# Mutating a helical minibinder against shikimate kinase

A surface that mixes charged and nonpolar groups poses a chemical problem: a binder must cover the greasy patches without stranding nearby charges away from water or crowding them with charges of the same sign. Our site, on shikimate kinase from Bacillaceae, is such a surface, and our binder is an 80-residue helical protein.

Target sequence: MTKNETVYLTGFMGAGKTTSGKLLAEKLNISFKDLDVLIQEQTGKTIPDIFAEEGEKGFREREYEALKMVSGSEAVVATGGGIVETPEARDLLSKSCCFYLSVPFEELFERIEGDETRPIALLEKPKLQKRYEKRLPFYESCGKTIDCASLTPDQLSEELVKILQDARSSCGK

Starting binder: QKEKYKALVRRLIRELIKAAKRYGYDTDSFRKLQERMIEEAKDEESYDDFLETFYYIRYRIREKKKDKEEPKDKPEKKKQ

Backbone model:
Amino acid sequence: MTKNETVYLTGFMGAGKTTSGKLLAEKLNISFKDLDVLIQEQTGKTIPDIFAEEGEKGFREREYEALKMVSGSEAVVATGGGIVETPEARDLLSKSCCFYLSVPFEELFERIEGDETRPIALLEKPKLQKRYEKRLPFYESCGKTIDCASLTPDQLSEELVKILQDARSSCGK
Amino acid sequence: QKEKYKALVRRLIRELIKAAKRYGYDTDSFRKLQERMIEEAKDEESYDDFLETFYYIRYRIREKKKDKEEPKDKPEKKKQ
């Protein structure tokens, strides 16, 4: 097997997986794949349809199926924030070249809310933060933690290229 | 209590439908999602799961809009 087959990016929603993943794929001259797009292509359903018809459990099952199908591709794969909730997905990711894009929760929440701030967001924020905090050990166990707080997407993608070039054998585990 | 969580779910789905309309997405699946989530949202844990689903879907709607919308980068009137 080649040492740089598939590069996975994990992290909570808003971590910049799509933006940085596209830049990384461009720099490596390989494909970029968004796992949610693959799920929709494989099922013929939108993400909201999957949740409506099959619930979160059904979505996680389809998410893991998509992860298996993309494994071994020469691509950068941006994964969903909740993929680490699935034990089988954690096992696959931990045996792969996987980067956890670590961003402080405050910065993530600002990205998630965008420019629209509502009074109820203050009540909802602690619940979302608790979910983020519960996932931290899973993210950290599945991949190499990359501190993204001080980096632009371009700087992050350059750092990832350097890591991949310096540690080619380690990412081929 | 059950009625509290139903009211919160209805509010969150209204926001999703509003976002979907703003960005040109079909809204029928969100009505189906509302029915499912209201039925399932019986305690704090089930509501917390839905809350993440809400933020996730809204975030992706907004992100896809940016990818699909072609910027009017050229002053739309061609100068030719």

All structures and outcomes here are computational predictions, and none has been checked by experiment.

The starting binder meets the target mainly through helices 2 and 3. Each step applies a set of mutations to the running best and is compared with it. Target residues are always labelled as such; all others belong to the binder.

## Step 1: Y47L/E52F

Y47L/E52F scores below the starting design, which remains the running best. Both positions lie in helix 3. Y47 rests against target K127, whereas leucine finds no lasting partner. F52 stays near target M13 and reaches target F12, but gives up the glutamate's salt bridges to target R131 and R135. Either loss could explain the drop.

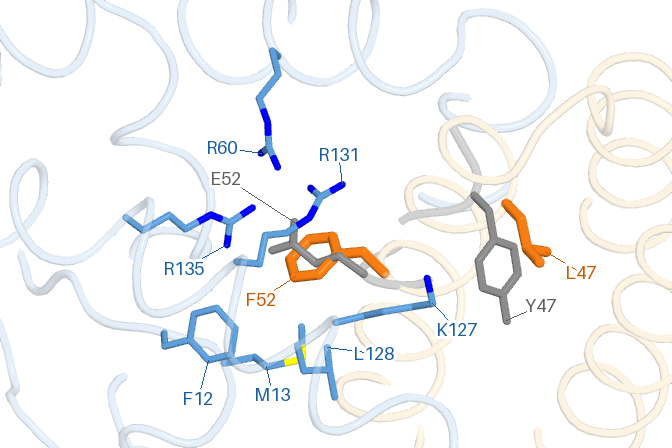
E52F and Y47L near target M13, K127, R131 and R135, with old side chains in gray, new ones in orange and target residues in blue. Each close-up shows one of several predicted models, with close polar atoms joined by dashes; the text goes by what most predictions agree on, which may be fewer bonds.

## Step 2: A19L/D49N/D67E

A19L/D49N/D67E scores above the start and becomes the running best. In helix 3, D49 forms a salt bridge with target R131 but sits close to the like charge of target E56. Neutral asparagine hydrogen-bonds to that arginine without the repulsion, a plausible source of the gain, though it is not tested alone. Position 19, in helix 1, has no regular target contact before or after. At the far end of helix 3, E67 only grazes target K22, the former salt-bridge partner of D67.

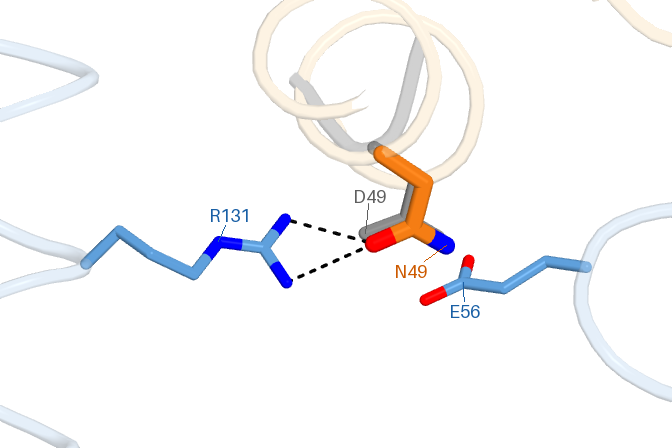
D49N beside target E56 and R131.

## Step 3: Y47H/R62W

With Y47H/R62W, the design scores below the running best and is set aside. Y47 by now lies against target E124 and K127 and hydrogen-bonds to the glutamate; the shorter histidine holds neither. R62, in helix 3, donates hydrogen bonds to the backbone of target R111, I112 and E113, while tryptophan makes no consistent contact. Both losses may contribute.

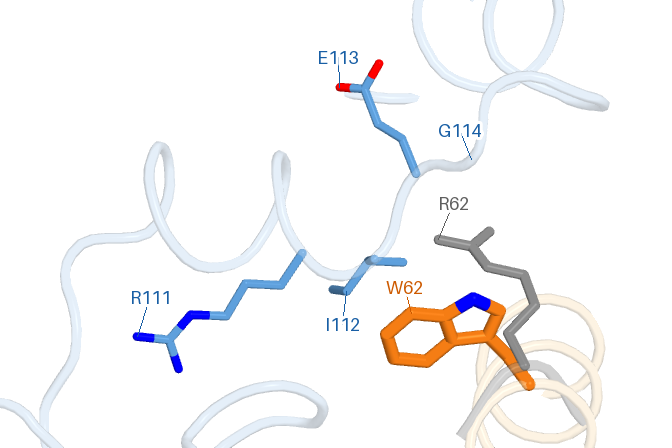
R62W beside target R111, I112, E113 and G114.

## Step 4: E52W/Y59F

E52W/Y59F scores level with the running best and is not kept. W52 trades the salt bridges to target R131 and R135 for broad contact with those arginines and target F12, M13 and G81. In helix 3, F59 stays on target G14 and exchanges target R111 for M13. Added surface may offset lost charge pairing, so an acid at 52 does not appear indispensable.

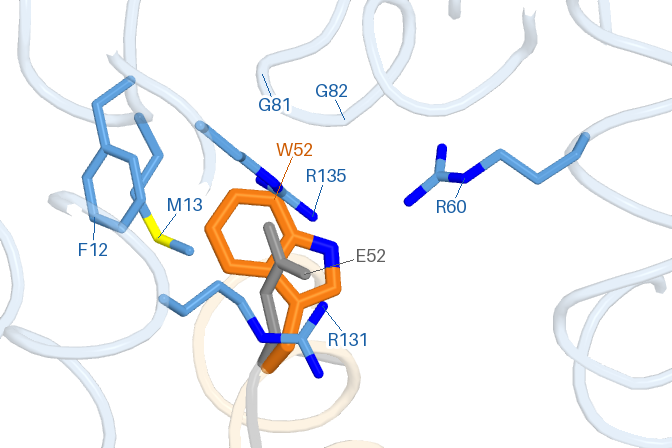
E52W among target F12, M13, G81, R131 and R135.

## Step 5: L51V/E52D

L51V/E52D scores above the running best and replaces it. Each mutation shortens a helix 3 side chain by one carbon. V51 touches target E124 and K127, as leucine does. D52 keeps the salt bridge to target R135, loses the one to target R131, and remains near the like charge of target E56. S29 and Y59 also pick up contacts, so the helices may settle more closely, but the contacts offer no clear explanation.

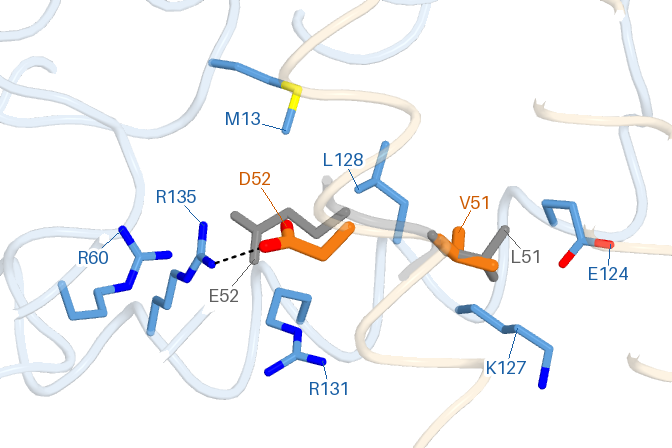
E52D and L51V near target E124, K127, R131 and R135.

## Step 6: K32R/R58L

K32R/R58L scores about even with the running best, which stands. In helix 2, R32 moves the salt bridge from target E53 to target D49. In helix 3, L58 gives up the arginine's hydrogen bonds to the backbone of target I112 and E113 and nestles against target T117, I120 and A121. Helix 1 gains contacts too, while D48, Y55 and R62 lose some. The gains and losses seem to cancel.

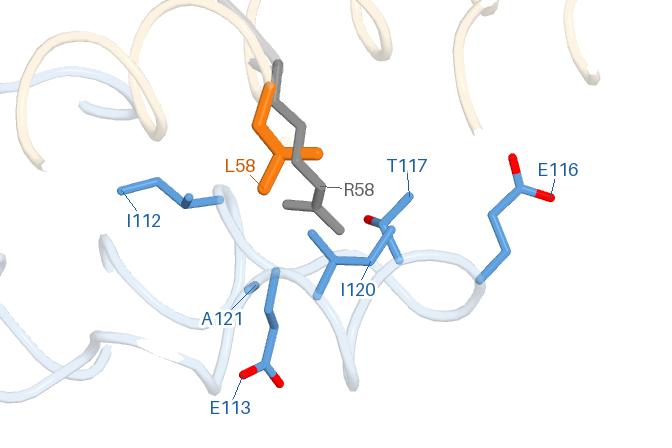
R58L near target I112, E113, T117, I120 and A121.

## Step 7: K32R/Y59K

K32R/Y59K scores below the running best and is discarded. R32 now pairs with both target D49 and E53. Y59 covers target M13, G14 and I112, but lysine retains only the methionine. Since K32R also appears in the neutral step 6, suspicion falls on replacing a ring with a flexible, charged chain on this largely nonpolar patch.

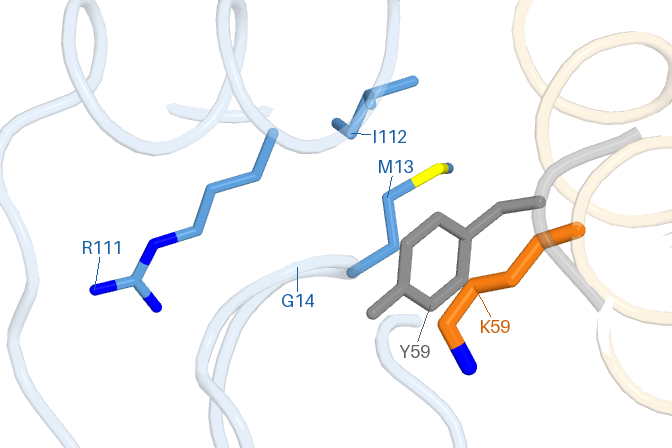
Y59K beside target M13, G14, R111 and I112.

## Step 8: E15Q/F54L/Y56L

E15Q/F54L/Y56L scores far below the running best and is dropped. Beforehand, E15 in helix 1 touches target I120, and F54 in helix 3 has no stable target contact. Y56 hydrogen-bonds to target D36 and sits against target I47, F51 and F59. Leucine lacks both its ring and its hydroxyl, making Y56L a natural suspect, although F54L might disturb the binder's own core. The mutant cannot be placed reliably on the target, so there are no new contacts to interpret.

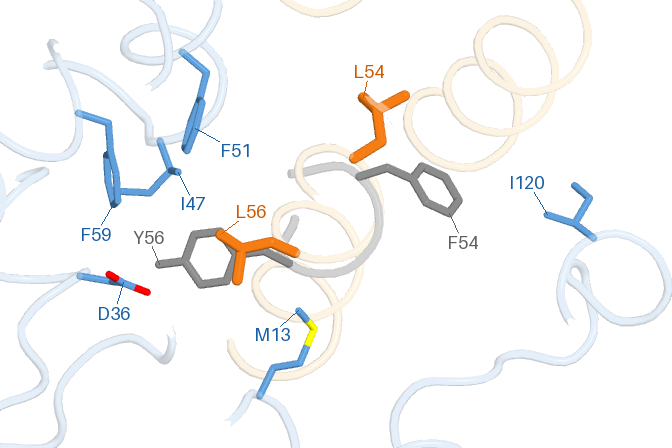
Y56L and F54L with target D36, I47, F51, F59 and I120.

## Step 9: F30Y/R58L

F30Y/R58L scores above the running best and is carried forward. In helix 2, Y30 lies against target P48 just as phenylalanine does. L58 again swaps backbone hydrogen bonds for the patch of target T117, I120 and A121. Helix 1 again engages: L12 meets target L123, L19 meets target T117, and Y23 hydrogen-bonds to target E116.

This rearrangement also occurs in step 6, so it probably follows from R58L, yet there it brings no net gain. Either F30Y helps in a way the contacts do not show, or K32R cancels a benefit of the leucine.

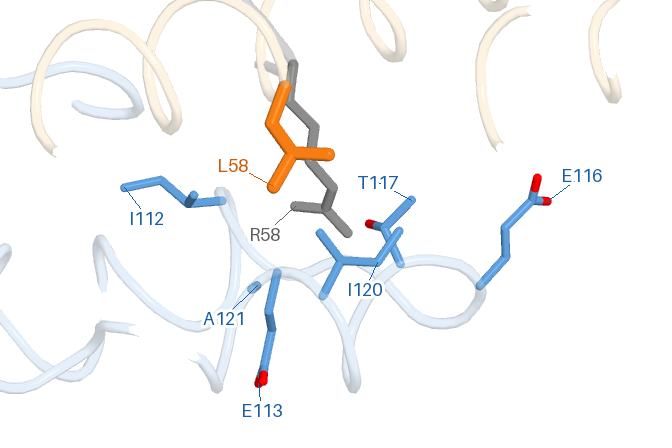
R58L with target E116, T117, I120 and A121.

## Step 10: L33W/D52E/Y56W

The design bearing L33W/D52E/Y56W scores below the running best and goes no further. In helix 2, W33 contacts the same target F51 and A52 as leucine. E52 regains a salt bridge to target R131 but loses the one that D52 now makes with target R60. W56 shifts from target F51 toward M13 and loses the hydrogen bond to target D36. The result fits a preference for D52 and Y56 without isolating either.

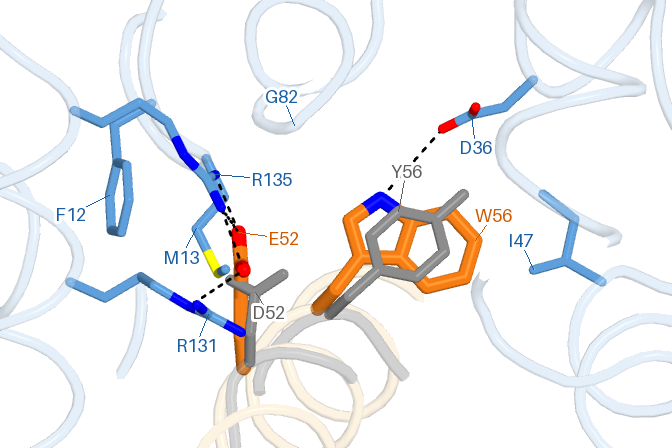
Y56W and D52E near target M13, D36, I47, R131 and R135.

## Step 11: E39R/Y59H

E39R/Y59H scores on a par with the running best and is not adopted. Position 39, in helix 2, has no persistent target contact with either charge. H59 keeps target M13 but lets go of target G14 and I112. Lysine loses the same contacts in step 7, so that loss alone is unlikely to explain the drop there; its positive charge or lack of a ring may matter more.

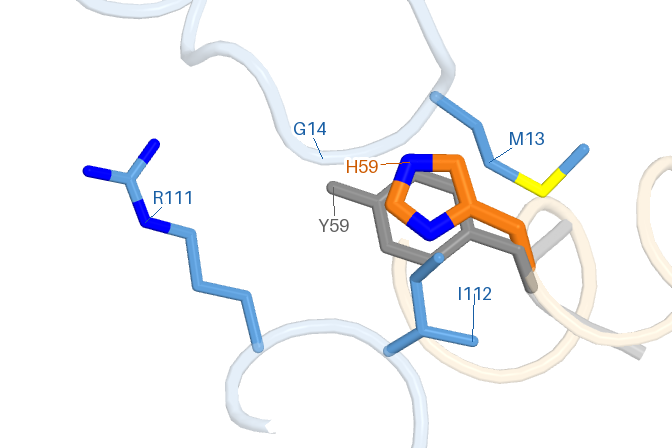
Y59H beside target M13, G14, R111 and I112.

## Step 12: L19A/Y55D

L19A/Y55D scores far below the running best, which is retained. Y55, in helix 3, fits among target M13, A121, E124 and L128 and hydrogen-bonds to the backbone of target A121, E124 and K125. Aspartate keeps only the methionine contact and brings a charge to a site that accommodates a ring. A19 loses target T117, and other helix 1 contacts disappear. The tyrosine is probably the greater loss, though the mutations are not separated.

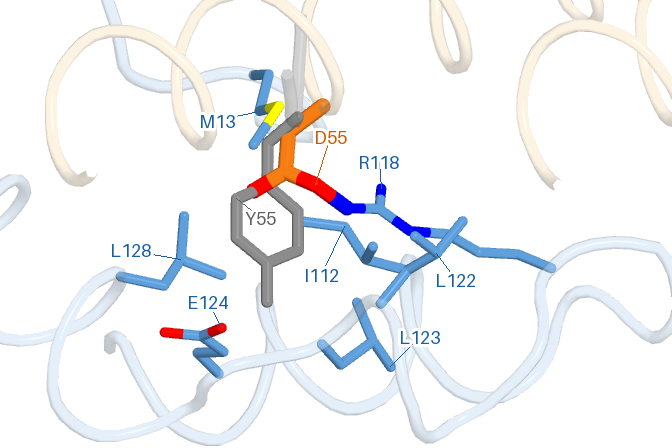
Y55D near target M13, L123, E124 and L128.

## Step 13: V51M/Y59R

V51M/Y59R scores far below the running best and is not taken up. M51 keeps target E124 but loses target K127. R59 leaves target M13, G14 and I112, forming a salt bridge with target D36 while approaching the like charge of target K17. N49 and Y55 also lose hydrogen bonds. A new salt bridge, then, need not improve predicted binding when it comes with repulsion and lost packing.

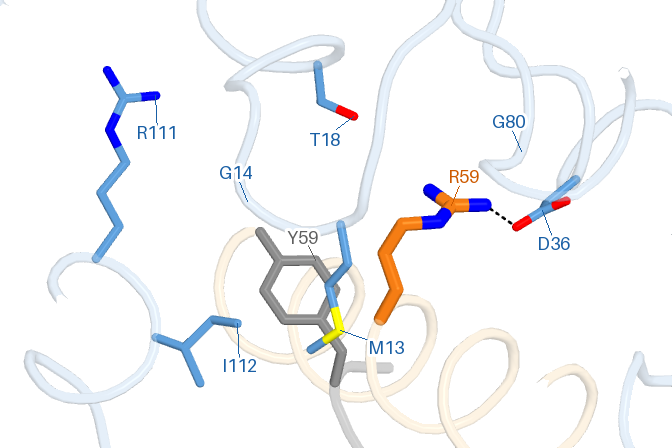
Y59R near target M13, G14, D36 and I112.

## Step 14: S29L/Y47A

With S29L/Y47A, the design scores far below the running best, which again stands. In helix 2, L29 touches target P48 and D49 but cannot make the serine's hydrogen bond to the aspartate. A47 loses the tyrosine's hold on target E124 and K127, and new helix 1 contacts with target E124 do not rescue the design. Every replacement of Y47 has accompanied a drop, which suggests its importance, although each has had a companion mutation.

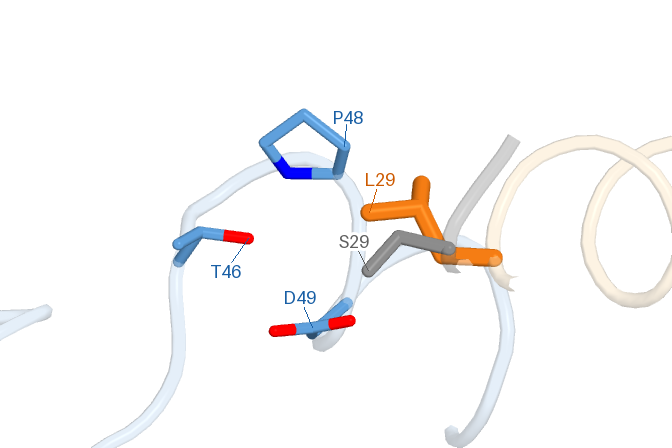
S29L beside target T46, P48 and D49.

## Step 15: T53I/R62K

T53I/R62K scores much the same as the running best and is left out. In helix 3, I53 touches target F51 as threonine does. K62 preserves the hydrogen bonds to the backbone of target R111 and I112 and stays against target T117. Unlike the tryptophan of step 3, lysine offers a flexible, positive donor, which may be all these carbonyls need.

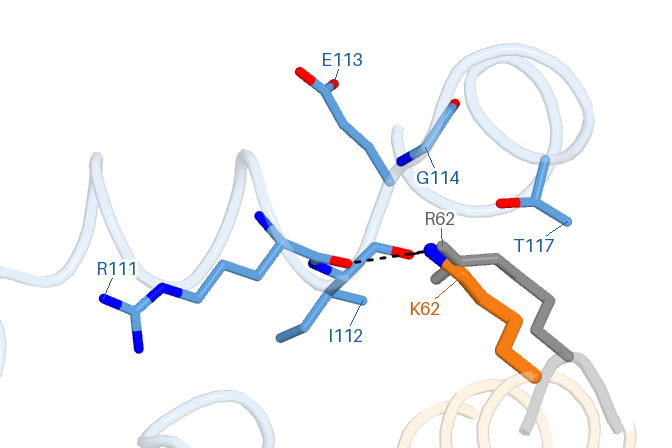
R62K beside target R111, I112, G114 and T117.

## The resulting design

The overall best is the design from step 9, which carries A19L/F30Y/D49N/L51V/E52D/R58L/D67E. It scores far above the start, and its interface is predicted with confidence.

Final binder: QKEKYKALVRRLIRELIKLAKRYGYDTDSYRKLQERMIEEAKDEESYDNFVDTFYYILYRIREKKKEKEEPKDKPEKKKQ

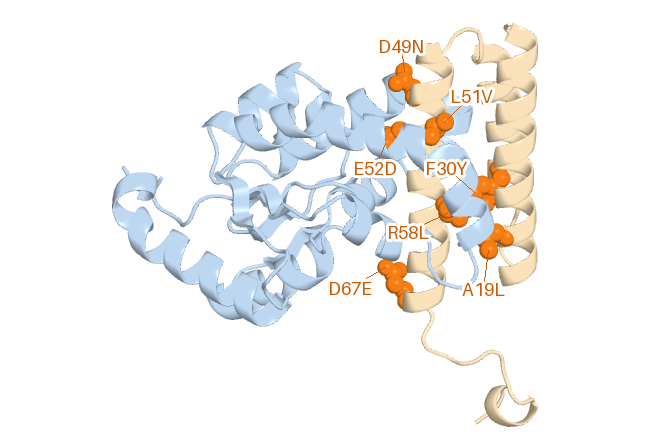
The final complex, with the target in pale blue, the binder in pale orange and side chains that differ from the start as orange spheres.

## What this target wants from a binder

Because mutations come in groups, these preferences are inferences. The predictions favor an aromatic face on helix 3: Y47 against target E124 and K127, Y55 between target M13 and L128, and Y56 against target I47 and F51 with its hydroxyl on target D36. Position 59, over target M13, appears to accept tyrosine, phenylalanine or histidine.

Around these rings, the best-scoring design places neutral N49 between target E56 and R131, compact V51 by target K127, and a short acid, D52, against target R60 and R135. L58 covers target T117, I120 and A121, with helix 1 alongside, and arginine or lysine at 62 serves the backbone of target R111 and I112. Helix 2 supplies S29 for target D49, Y30 for target P48, K32 for target E53, L33 for target F51, and R36 for the backbone of target A52 and E53.

The predictions argue against replacing the tyrosines at 47, 55 and 56, especially with small side chains, and against lysine or arginine at 59. They also counsel caution with bulkier residues at 29, 51 and 62, and with any new salt bridge made at the expense of a well-seated ring.